This target is a DUF493 family protein from an unclassified Halobacteriovorax, and the binder is a nanobody, a single antibody domain of 120 residues. Nothing here was measured: the structures were modelled, and every effect I describe rests on how a structure prediction model scored the interface. Whether any of these designs binds in reality is unknown.

The target, numbered from its first residue: MVTELEEFKALLDDQYTWPAPYLFKFIVPKEELKTLETLVEGNQITEKPSKHGKYIAVSFTAVCNSSDIVLDMYKKVSTIPGILSL

The starting nanobody, also numbered straight along the chain: DVQLVESGGGLVQPGGSLRLSCAASGDTSFIISMGWYRQAPGKQRELVATIYNVRTIKYADSVKGRFTISRDNAKNTVYLQMNSLRPEDTAVYYCNAGDLGYGDGRYDYWGQGTLVTVSS

The two are predicted to dock like this:
């Protein structure tokens, strides 16, 4: 886990020159949508239900000052049951 | 529906390199994984590499250390950098995407495949 996180941070730093816009994408069970909305409040999010409504795809772009900000967002939302960070 | 288009296959000498690309188009909002499988004549299709979630990468043992998978979310594109190629890497390489948007469970989309031939 620590090695994977450091590898992901290195990938982000290789791919981006900060500050930069970063596209956050998540999929949540529909019953957890409000929890996610609260945690990412202040961003202009796009929400799309799956065909049968079991899942909601959520996305937004935020200008991030560093890869640490990106990692902090993923850590913050990781507490949501069933969330997939994409 | 999701469409996957592979590119980058070809003929290469042993020890050489190729980079495969797979672009996803259509309704891509629910793609949860992208990856590569391969199938040699007379053999079963086998996993080569996959990215599931933002940071979960898995490689087949036979390619670990030689192949690198990467993803560009903004372009809905996955890449496979293949280094130190061997004749046994010869196969049709298929892009795969796992998707949650089709129904209540996972649905897998497949590309048409791109041929990689490693031969002197």
């Amino acid at each position: 886990m620590v090695t994977e996180l450091e590898e992901f941070k290195a990938l982000l730093d290789d791919q981006y020159t900060w500050p930069a816009p970063y596209l956050f994408k998540f999929i949540v069970p529909k019953e957890e949508l409000k929890t996610l909305e609260t945690l990412v409040e202040g961003n202009q999010i796009t929400e799309k239900p799956s065909k049968h409504g079991k899942y909601i795809a959520v996305s937004f772009t935020a200008v991030c000052n560093s890869s640490d900000i990106v990692l902090d967002m993923y850590k913050k939302v990781s507490t949501i049951p069933g969330i997939l960070s994409l | 529906d999701v469409q996957l288009v592979e590119s980058g296959g070809g003929l290469v000498q042993p020890g050489g390199s190729l980079r495969l690309s797979c672009a996803a188009s259509g309704d891509t909002s629910f793609i949860i994984s992208m990856g590569w499988y391969r199938q040699a004549p007379g053999k079963q299709r086998e996993l080569v590499a996959t990215i599931y979630n933002v940071r979960t990468i898995k490689y087949a043992d036979s390619v670990k250390g030689r192949f690198t998978i990467s993803r560009d979310n903004a372009k809905n594109t996955v890449y496979l950098q293949m280094n130190s190629l061997r004749p046994e890497d010869t196969a049709v390489y298929y892009c795969n995407a796992g998707d949650l948007g089709y129904g209540d469970g996972r649905y897998d989309y497949w590309g048409q495949g791109t041929l990689v031939t490693v031969s002197s």

The site combined a greasy helical face, with Phe8 and Tyr74, a strand region around Ile27, Lys48 and Tyr55, and the chain end at Leu84, Ser85 and Leu86. In the starting pose, the binder's CDR1 residue Phe30 sat among Ile27, Lys48, Pro49, Ser50, Tyr55, Ile56 and Ala57. CDR2 covered the helix and chain end, and CDR3 reached Lys51, His52 and Tyr55. Each mutant was compared with the baseline, the best design so far, and replaced it only if predicted to be better.

## Mutant 1: Asn53Gly

Asn53, in CDR2, used its side chain to hydrogen bond to the backbone of target Ser85. The change to glycine removed that side chain.

The mutant was predicted to bind more tightly and became the baseline. Gly53 made only glancing contact with Leu84, Ser85 and Leu86, so the contacts don't account for the gain. Perhaps a polar side chain suited the neighborhood of two leucines poorly.

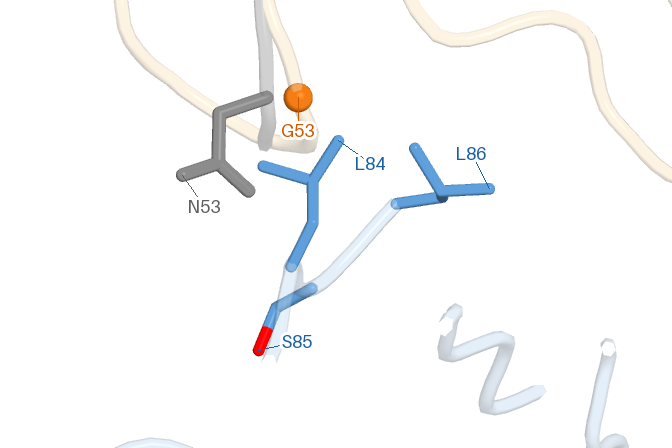
Asn53Gly beside target residues Leu84, Ser85 and Leu86, with the old side chain in gray, the new residue in orange and the target in blue. These views use one predicted model apiece and draw its polar contacts as dashes; the text counts only contacts that most of the models share.

## Mutant 2: Val54Ala + Arg55Phe + Ile57Arg

Three CDR2 changes came together. Val54 packed on Phe8, Tyr74, Ser85 and Leu86, and shared a backbone-to-backbone hydrogen bond with Ser85. Arg55 lay against Phe8, while Ile57 had no steady partner.

The calculation favored this mutant, which became the next baseline. Ala54 kept the backbone bond and touched Tyr74 and Leu86; Phe55 packed on Leu5, Phe8 and Tyr74; Arg57 reached Glu7 and Leu11. Nearby, Thr56 now hydrogen bonded to Glu4. An aromatic ring on greasy residues and a positive charge near an acid both make sense, but the trio can't be separated here.

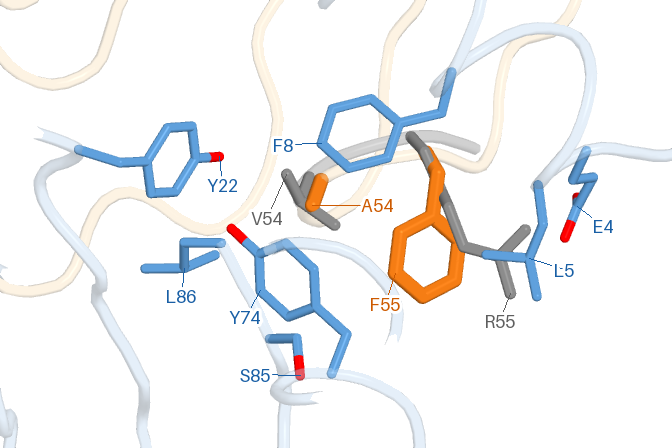
Val54Ala and Arg55Phe near target residues Leu5, Phe8, Tyr74, Ser85 and Leu86.

## Mutant 3: Asp27Gly + Phe30Ile + Tyr52Leu

Asp27, in CDR1, held a salt bridge with target Lys48. Phe30 filled the strand pocket described earlier, and Tyr52, in CDR2, packed on Leu84.

The model judged this mutant far less likely to bind, so the baseline stood. Gly27 had no steady contact, and Ile30 kept only Ile27, Ser50 and Ala57. Leu52 still touched Leu84, and the backbone of Thr28 gained a hydrogen bond to Lys48. Losing a charge pair and an aromatic ring together may explain the drop, in unknown shares.

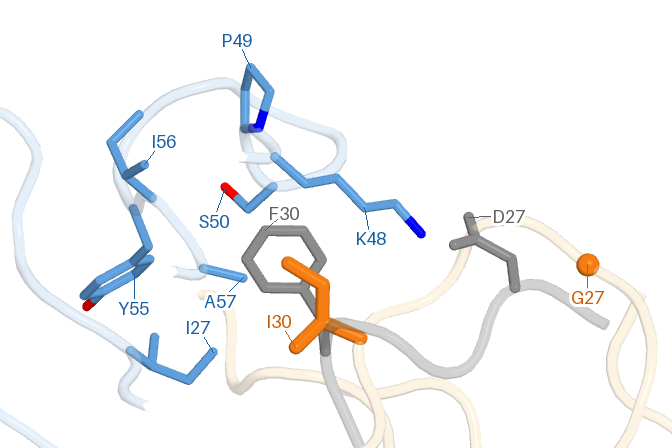
Asp27Gly and Phe30Ile around target residues Ile27, Lys48, Pro49, Tyr55 and Ile56.

## Mutant 4: Ala54Gly

Ala54 packed its small side chain on Tyr74 and Leu86, and its backbone was bonded to that of Ser85. This change took away just a methyl group.

It was computed to be unfavorable, and the baseline was kept. Gly54 retained the backbone bond but lost both packing contacts, so that methyl probably earned its place as a small greasy contact.

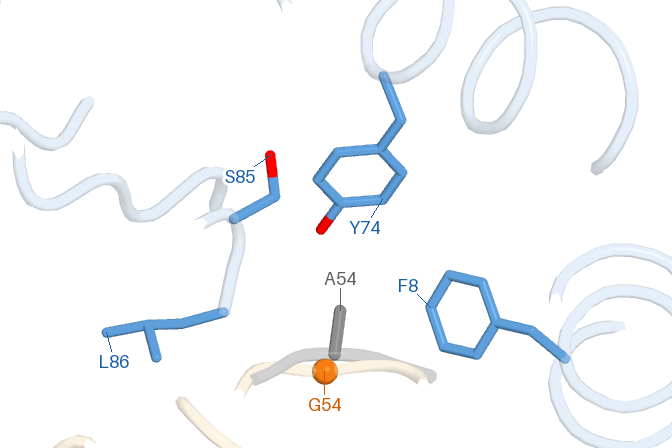
Ala54Gly near target residues Phe8, Tyr74, Ser85 and Leu86.

## Mutant 5: Thr56Ala

Thr56, in CDR2, hydrogen bonded to target Glu4 and packed against it. Alanine can't make that side-chain bond.

Predicted binding was about the same, and the baseline didn't move. Ala56 only grazed Glu4, which suggests that this polar contact contributed little.

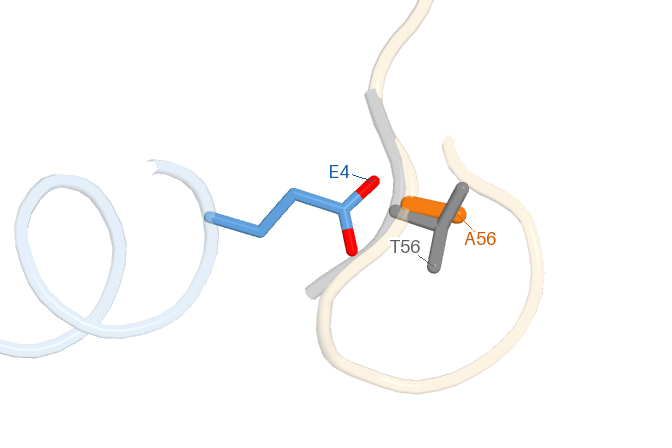
Thr56Ala beside target residue Glu4.

## Mutant 6: Ala54Val

Back at position 54, where alanine touched Tyr74 and Leu86, the change restored the starting design's valine in the newer surroundings.

This mutant was predicted to bind more weakly, leaving the baseline in place. Yet Val54 packed on more of the target: Phe8, Tyr74, Ser85 and Leu86. Thr56 lost its bond to Glu4, but Thr56Ala had shown little cost from that. The contacts don't explain the result; the extra bulk may simply have fitted poorly.

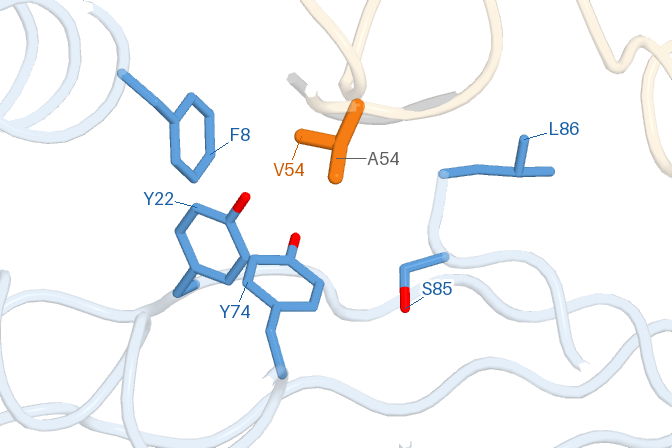
Ala54Val near target residues Phe8, Tyr74, Ser85 and Leu86.

## Mutant 7: Gly53Val

Gly53 made only glancing contact with the target's chain end. Valine offered a greasy side chain there.

The calculation saw essentially no difference, so the baseline remained. Val53 packed on Leu84 and Leu86, but Ile32 and Tyr52 both let go of Leu84, and Ile32 moved to Leu86. The new contacts may only have replaced old ones.

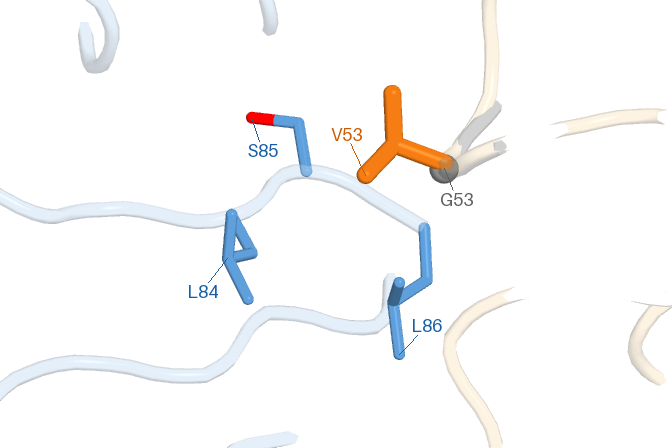
Gly53Val beside target residues Leu84, Ser85 and Leu86.

## Mutant 8: Phe55Val + Arg57Asp + Leu100Glu

Phe55 packed on Leu5, Phe8 and Tyr74, and Arg57 on Glu7 and Leu11. In CDR3, Leu100 packed on Tyr55.

This mutant was predicted to destabilize the complex severely, and the baseline held. Val55 kept only Phe8, Asp57 sat close to Glu4 and Glu7, and Glu100 had no steady contact. Like charges repel, which probably hurt at position 57, but the three effects weren't separated.

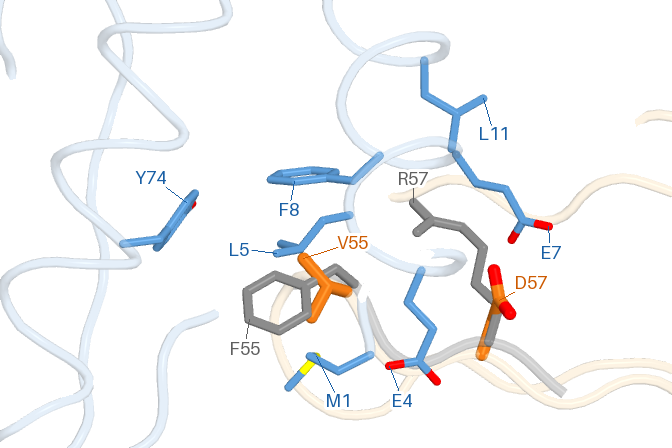
Phe55Val and Arg57Asp near target residues Glu4, Leu5, Glu7, Phe8, Leu11 and Tyr74.

## Mutant 9: Tyr102Gln

Tyr102, in CDR3, packed on target Lys51 and His52. The change swapped an aromatic ring for a polar amide.

By the model, the mutant was neither more nor less likely to bind, and the baseline stayed. Gln102 hardly met Lys51 or His52, so the ring's contacts there were probably worth little.

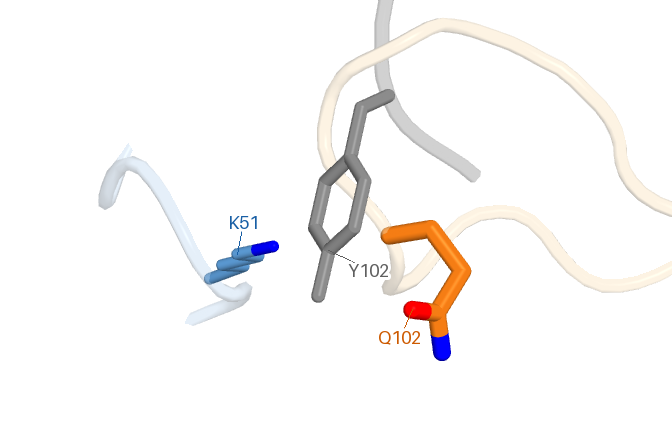
Tyr102Gln near target residue Lys51, with the old binder laid onto the new pose.

## Mutant 10: Ile32Val

Ile32, in CDR1, packed on Leu84. Valine is also greasy, but one carbon smaller.

No real change in binding was predicted, and the baseline carried on. Val32 still packed on Leu84, which fits a spot where either side chain is greasy enough.

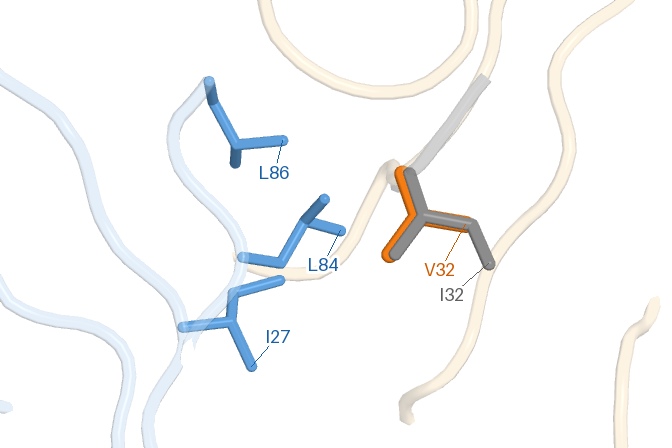
Ile32Val near target residues Ile27, Leu84 and Leu86.

## Mutant 11: Phe30Tyr + Ile31Ser + Ala54Gly

Phe30 sat in its strand pocket, Ile31 brushed Leu86, and Ala54 touched Tyr74 and Leu86.

The calculation strongly disfavored this mutant, and the baseline survived. Tyr30 gained side-chain hydrogen bonds to the backbone of Lys48, Ser50, Tyr55 and Ala57, but no longer packed on Lys48, Tyr55 or Ile56. Ala54Gly alone had already been unfavorable. The larger drop here suggests that another change added to it, perhaps the polar hydroxyl in a mostly greasy pocket.

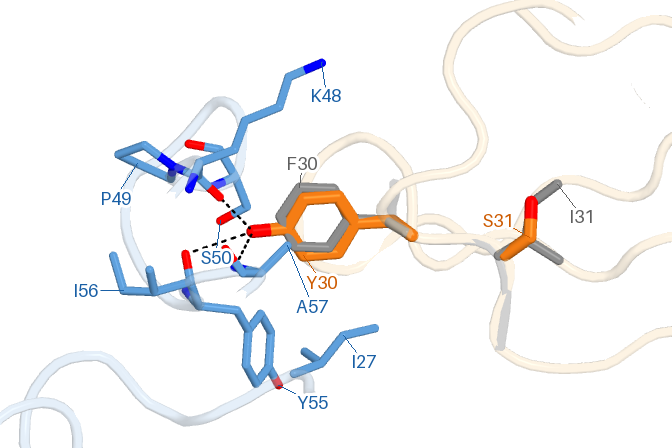
Phe30Tyr and Ile31Ser around target residues Ile27, Lys48, Pro49, Ser50, Tyr55 and Ala57.

## Mutant 12: Arg57Phe

Arg57 packed on Glu7 and Leu11. Phenylalanine gave up the positive charge for a ring.

This came out level with the baseline, which was retained. Phe57 packed on Glu7, Phe8 and Leu11, while Thr56 lost its contacts with Glu4. Greasy contact may have made up for the missing charge.

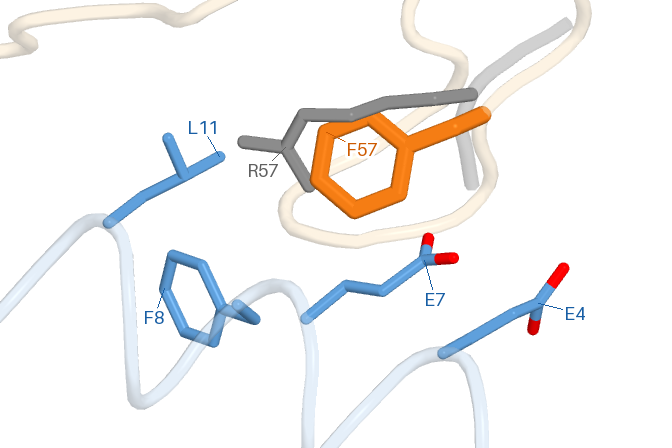
Arg57Phe near target residues Glu4, Glu7, Phe8 and Leu11.

## Mutant 13: Ile32Val + Ala54Leu + Thr56Asp

Ile32 packed on Leu84, Ala54 on Tyr74 and Leu86, and Thr56 was bonded to Glu4.

The mutant was less likely to bind, by the model, and the baseline was unchanged. Leu54 spread over Phe8, Tyr74, Ser85 and Leu86, while Asp56 found no steady contact. Ile32Val had been neutral alone, so suspicion falls on bulk at 54 or a negative charge near Glu4, without saying which.

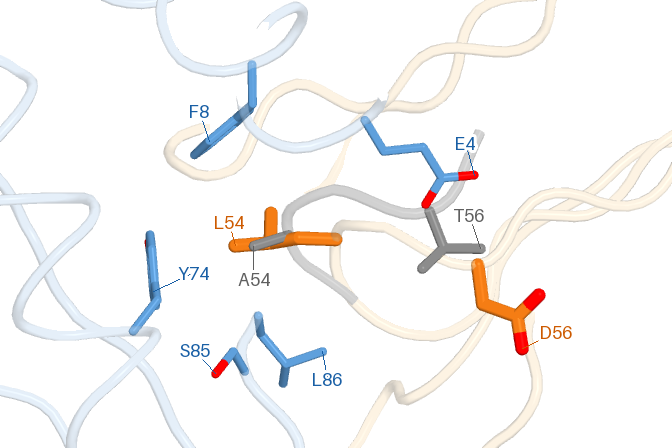
Ala54Leu and Thr56Asp near target residues Glu4, Phe8, Tyr74, Ser85 and Leu86.

## Mutant 14: Ser29Asp + Phe55Arg + Arg57Thr

Ser29, in CDR1, only skimmed Ile27, Lys48 and Ala57. Phe55 and Arg57 made the helix contacts already described.

The combination was computed to be unfavorable, and the baseline persisted. Asp29 did form a salt bridge with Lys48, but Arg55 kept only Phe8 and Thr57 barely met Glu4. The lost greasy contact on the helix probably outweighed the new charge pair.

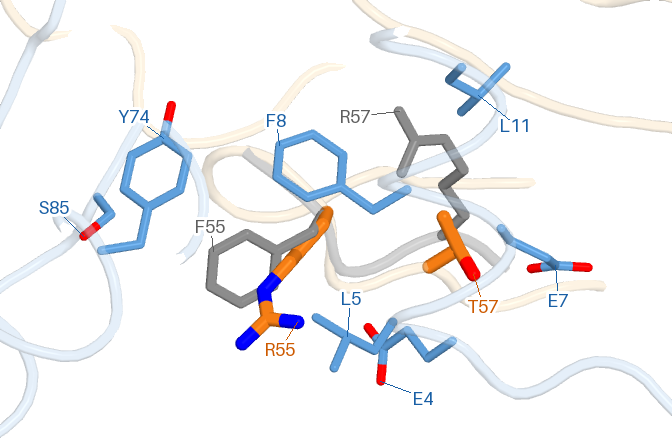
Phe55Arg and Arg57Thr near target residues Glu4, Leu5, Glu7, Phe8, Leu11 and Tyr74.

## Mutant 15: Leu100Met + Gly101Asp + Arg106Glu

All three changes were in CDR3. Leu100 packed on Tyr55, while Gly101 and Arg106 had no steady target contact.

This mutant was predicted to stabilize the complex, and it became the baseline. Met100 reached Ile27 as well as Tyr55. Asp101 packed on Ser50 and Lys51, and its side chain hydrogen bonded to the backbone of Lys51. Glu106 touched nothing. An acid beside a lysine is a plausible source of the gain, though the changes weren't tested singly.

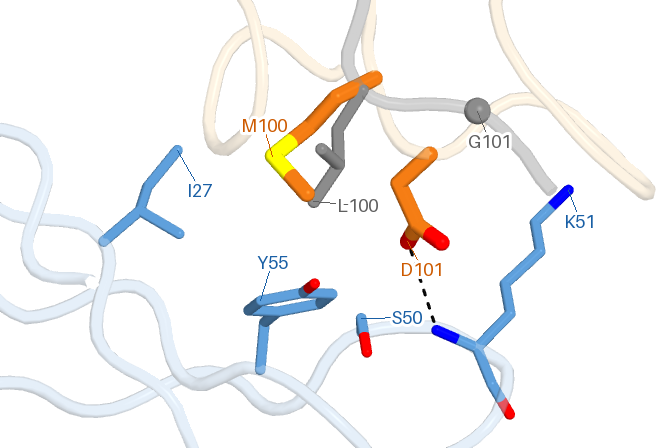
Leu100Met and Gly101Asp near target residues Ile27, Ser50, Lys51 and Tyr55.

## Mutant 16: Arg57Ser + Tyr59Phe + Asp101Gly

Arg57 packed on Glu7 and Leu11, Tyr59 in CDR2 hydrogen bonded to Glu7, and Asp101 held Ser50 and Lys51.

Weaker binding was predicted, so the baseline stayed put. Ser57 only skimmed Glu4, while Phe59 and Gly101 had no steady contact; Met100 also lost Ile27 and Tyr55. Several polar contacts went at once, and any of them could matter.

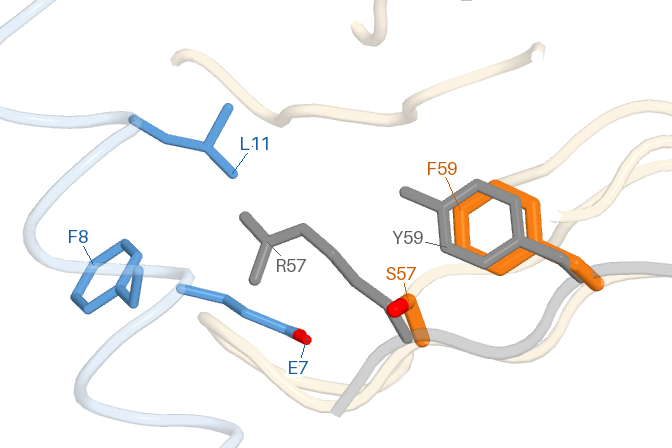
Arg57Ser and Tyr59Phe near target residues Glu7, Phe8 and Leu11.

## Mutant 17: Phe55Leu

Phe55 packed on Leu5, Phe8 and Tyr74. Leucine kept the greasy character but not the ring.

The calculation rated the two about equal, and the baseline stood. Leu55 packed on Glu4, Leu5 and Phe8, so greasiness seems to matter more here than aromaticity.

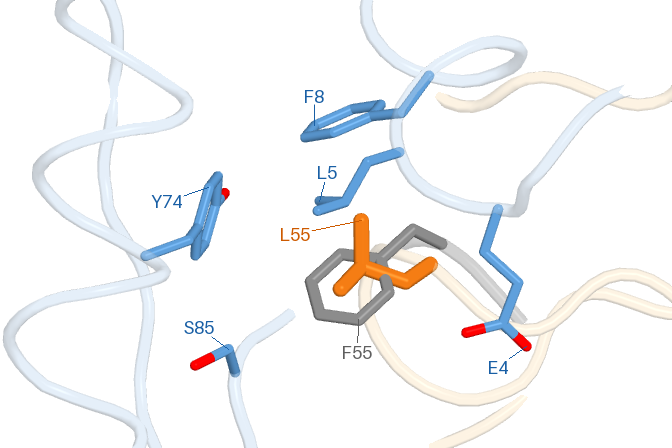
Phe55Leu near target residues Glu4, Leu5, Phe8, Tyr74 and Ser85.

## Mutant 18: Gly53Asn + Ala54Val + Met100Leu

These changes returned three positions to their starting residues. Gly53 grazed the chain end, Ala54 touched Tyr74 and Leu86, and Met100 packed on Ile27 and Tyr55.

The mutant was predicted to bind far more weakly. Asn53 didn't recover its bond to Ser85, Val54 again packed more widely, and Leu100 lost Ile27. Ala54Val had been unfavorable alone; the other two may have added to the harm, but their shares are unknown.

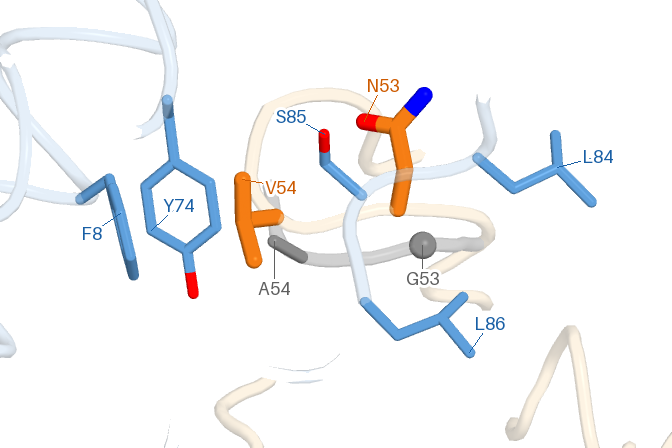
Gly53Asn and Ala54Val near target residues Phe8, Tyr74, Leu84, Ser85 and Leu86.

## The design that came out best

The mutant with Leu100Met + Gly101Asp + Arg106Glu was never displaced. Counting the earlier gains, it differed from the start at positions 53, 54, 55, 57, 100, 101 and 106, and was predicted to bind far more tightly than the starting design.

The final nanobody: DVQLVESGGGLVQPGGSLRLSCAASGDTSFIISMGWYRQAPGKQRELVATIYGAFTRKYADSVKGRFTISRDNAKNTVYLQMNSLRPEDTAVYYCNAGDMDYGDGEYDYWGQGTLVTVSS

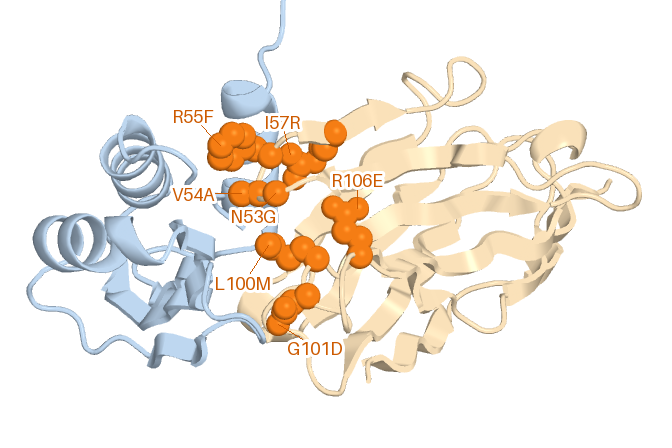
The whole final complex, with the target in pale blue, the binder in pale orange and the side chains that differ from the start as orange spheres.

## What this target wants from a binder

The predictions favor a greasy side chain at binder position 55, against Leu5 and Phe8: phenylalanine and leucine did equally well, while valine and arginine appeared only in losing combinations. Position 54 wants alanine, since glycine and valine each did worse alone. Position 53 accepts glycine or valine, and glycine beat the original asparagine.

In CDR1, keeping Phe30 in the strand pocket and Asp27 opposite Lys48 looks wise, though both were tested only in groups. In CDR3, Asp101 beside Lys51 and Met100 against Ile27 and Tyr55 arrived together with a gain, so their credit is shared.

Near Glu4 and Glu7, position 57 takes arginine or phenylalanine. Acids at 56 and 57 featured only in losing mutants and are best avoided, as is extra bulk at 54. Positions 32, 56 and 102 tolerated Ile32Val, Thr56Ala and Tyr102Gln, which leaves some freedom there.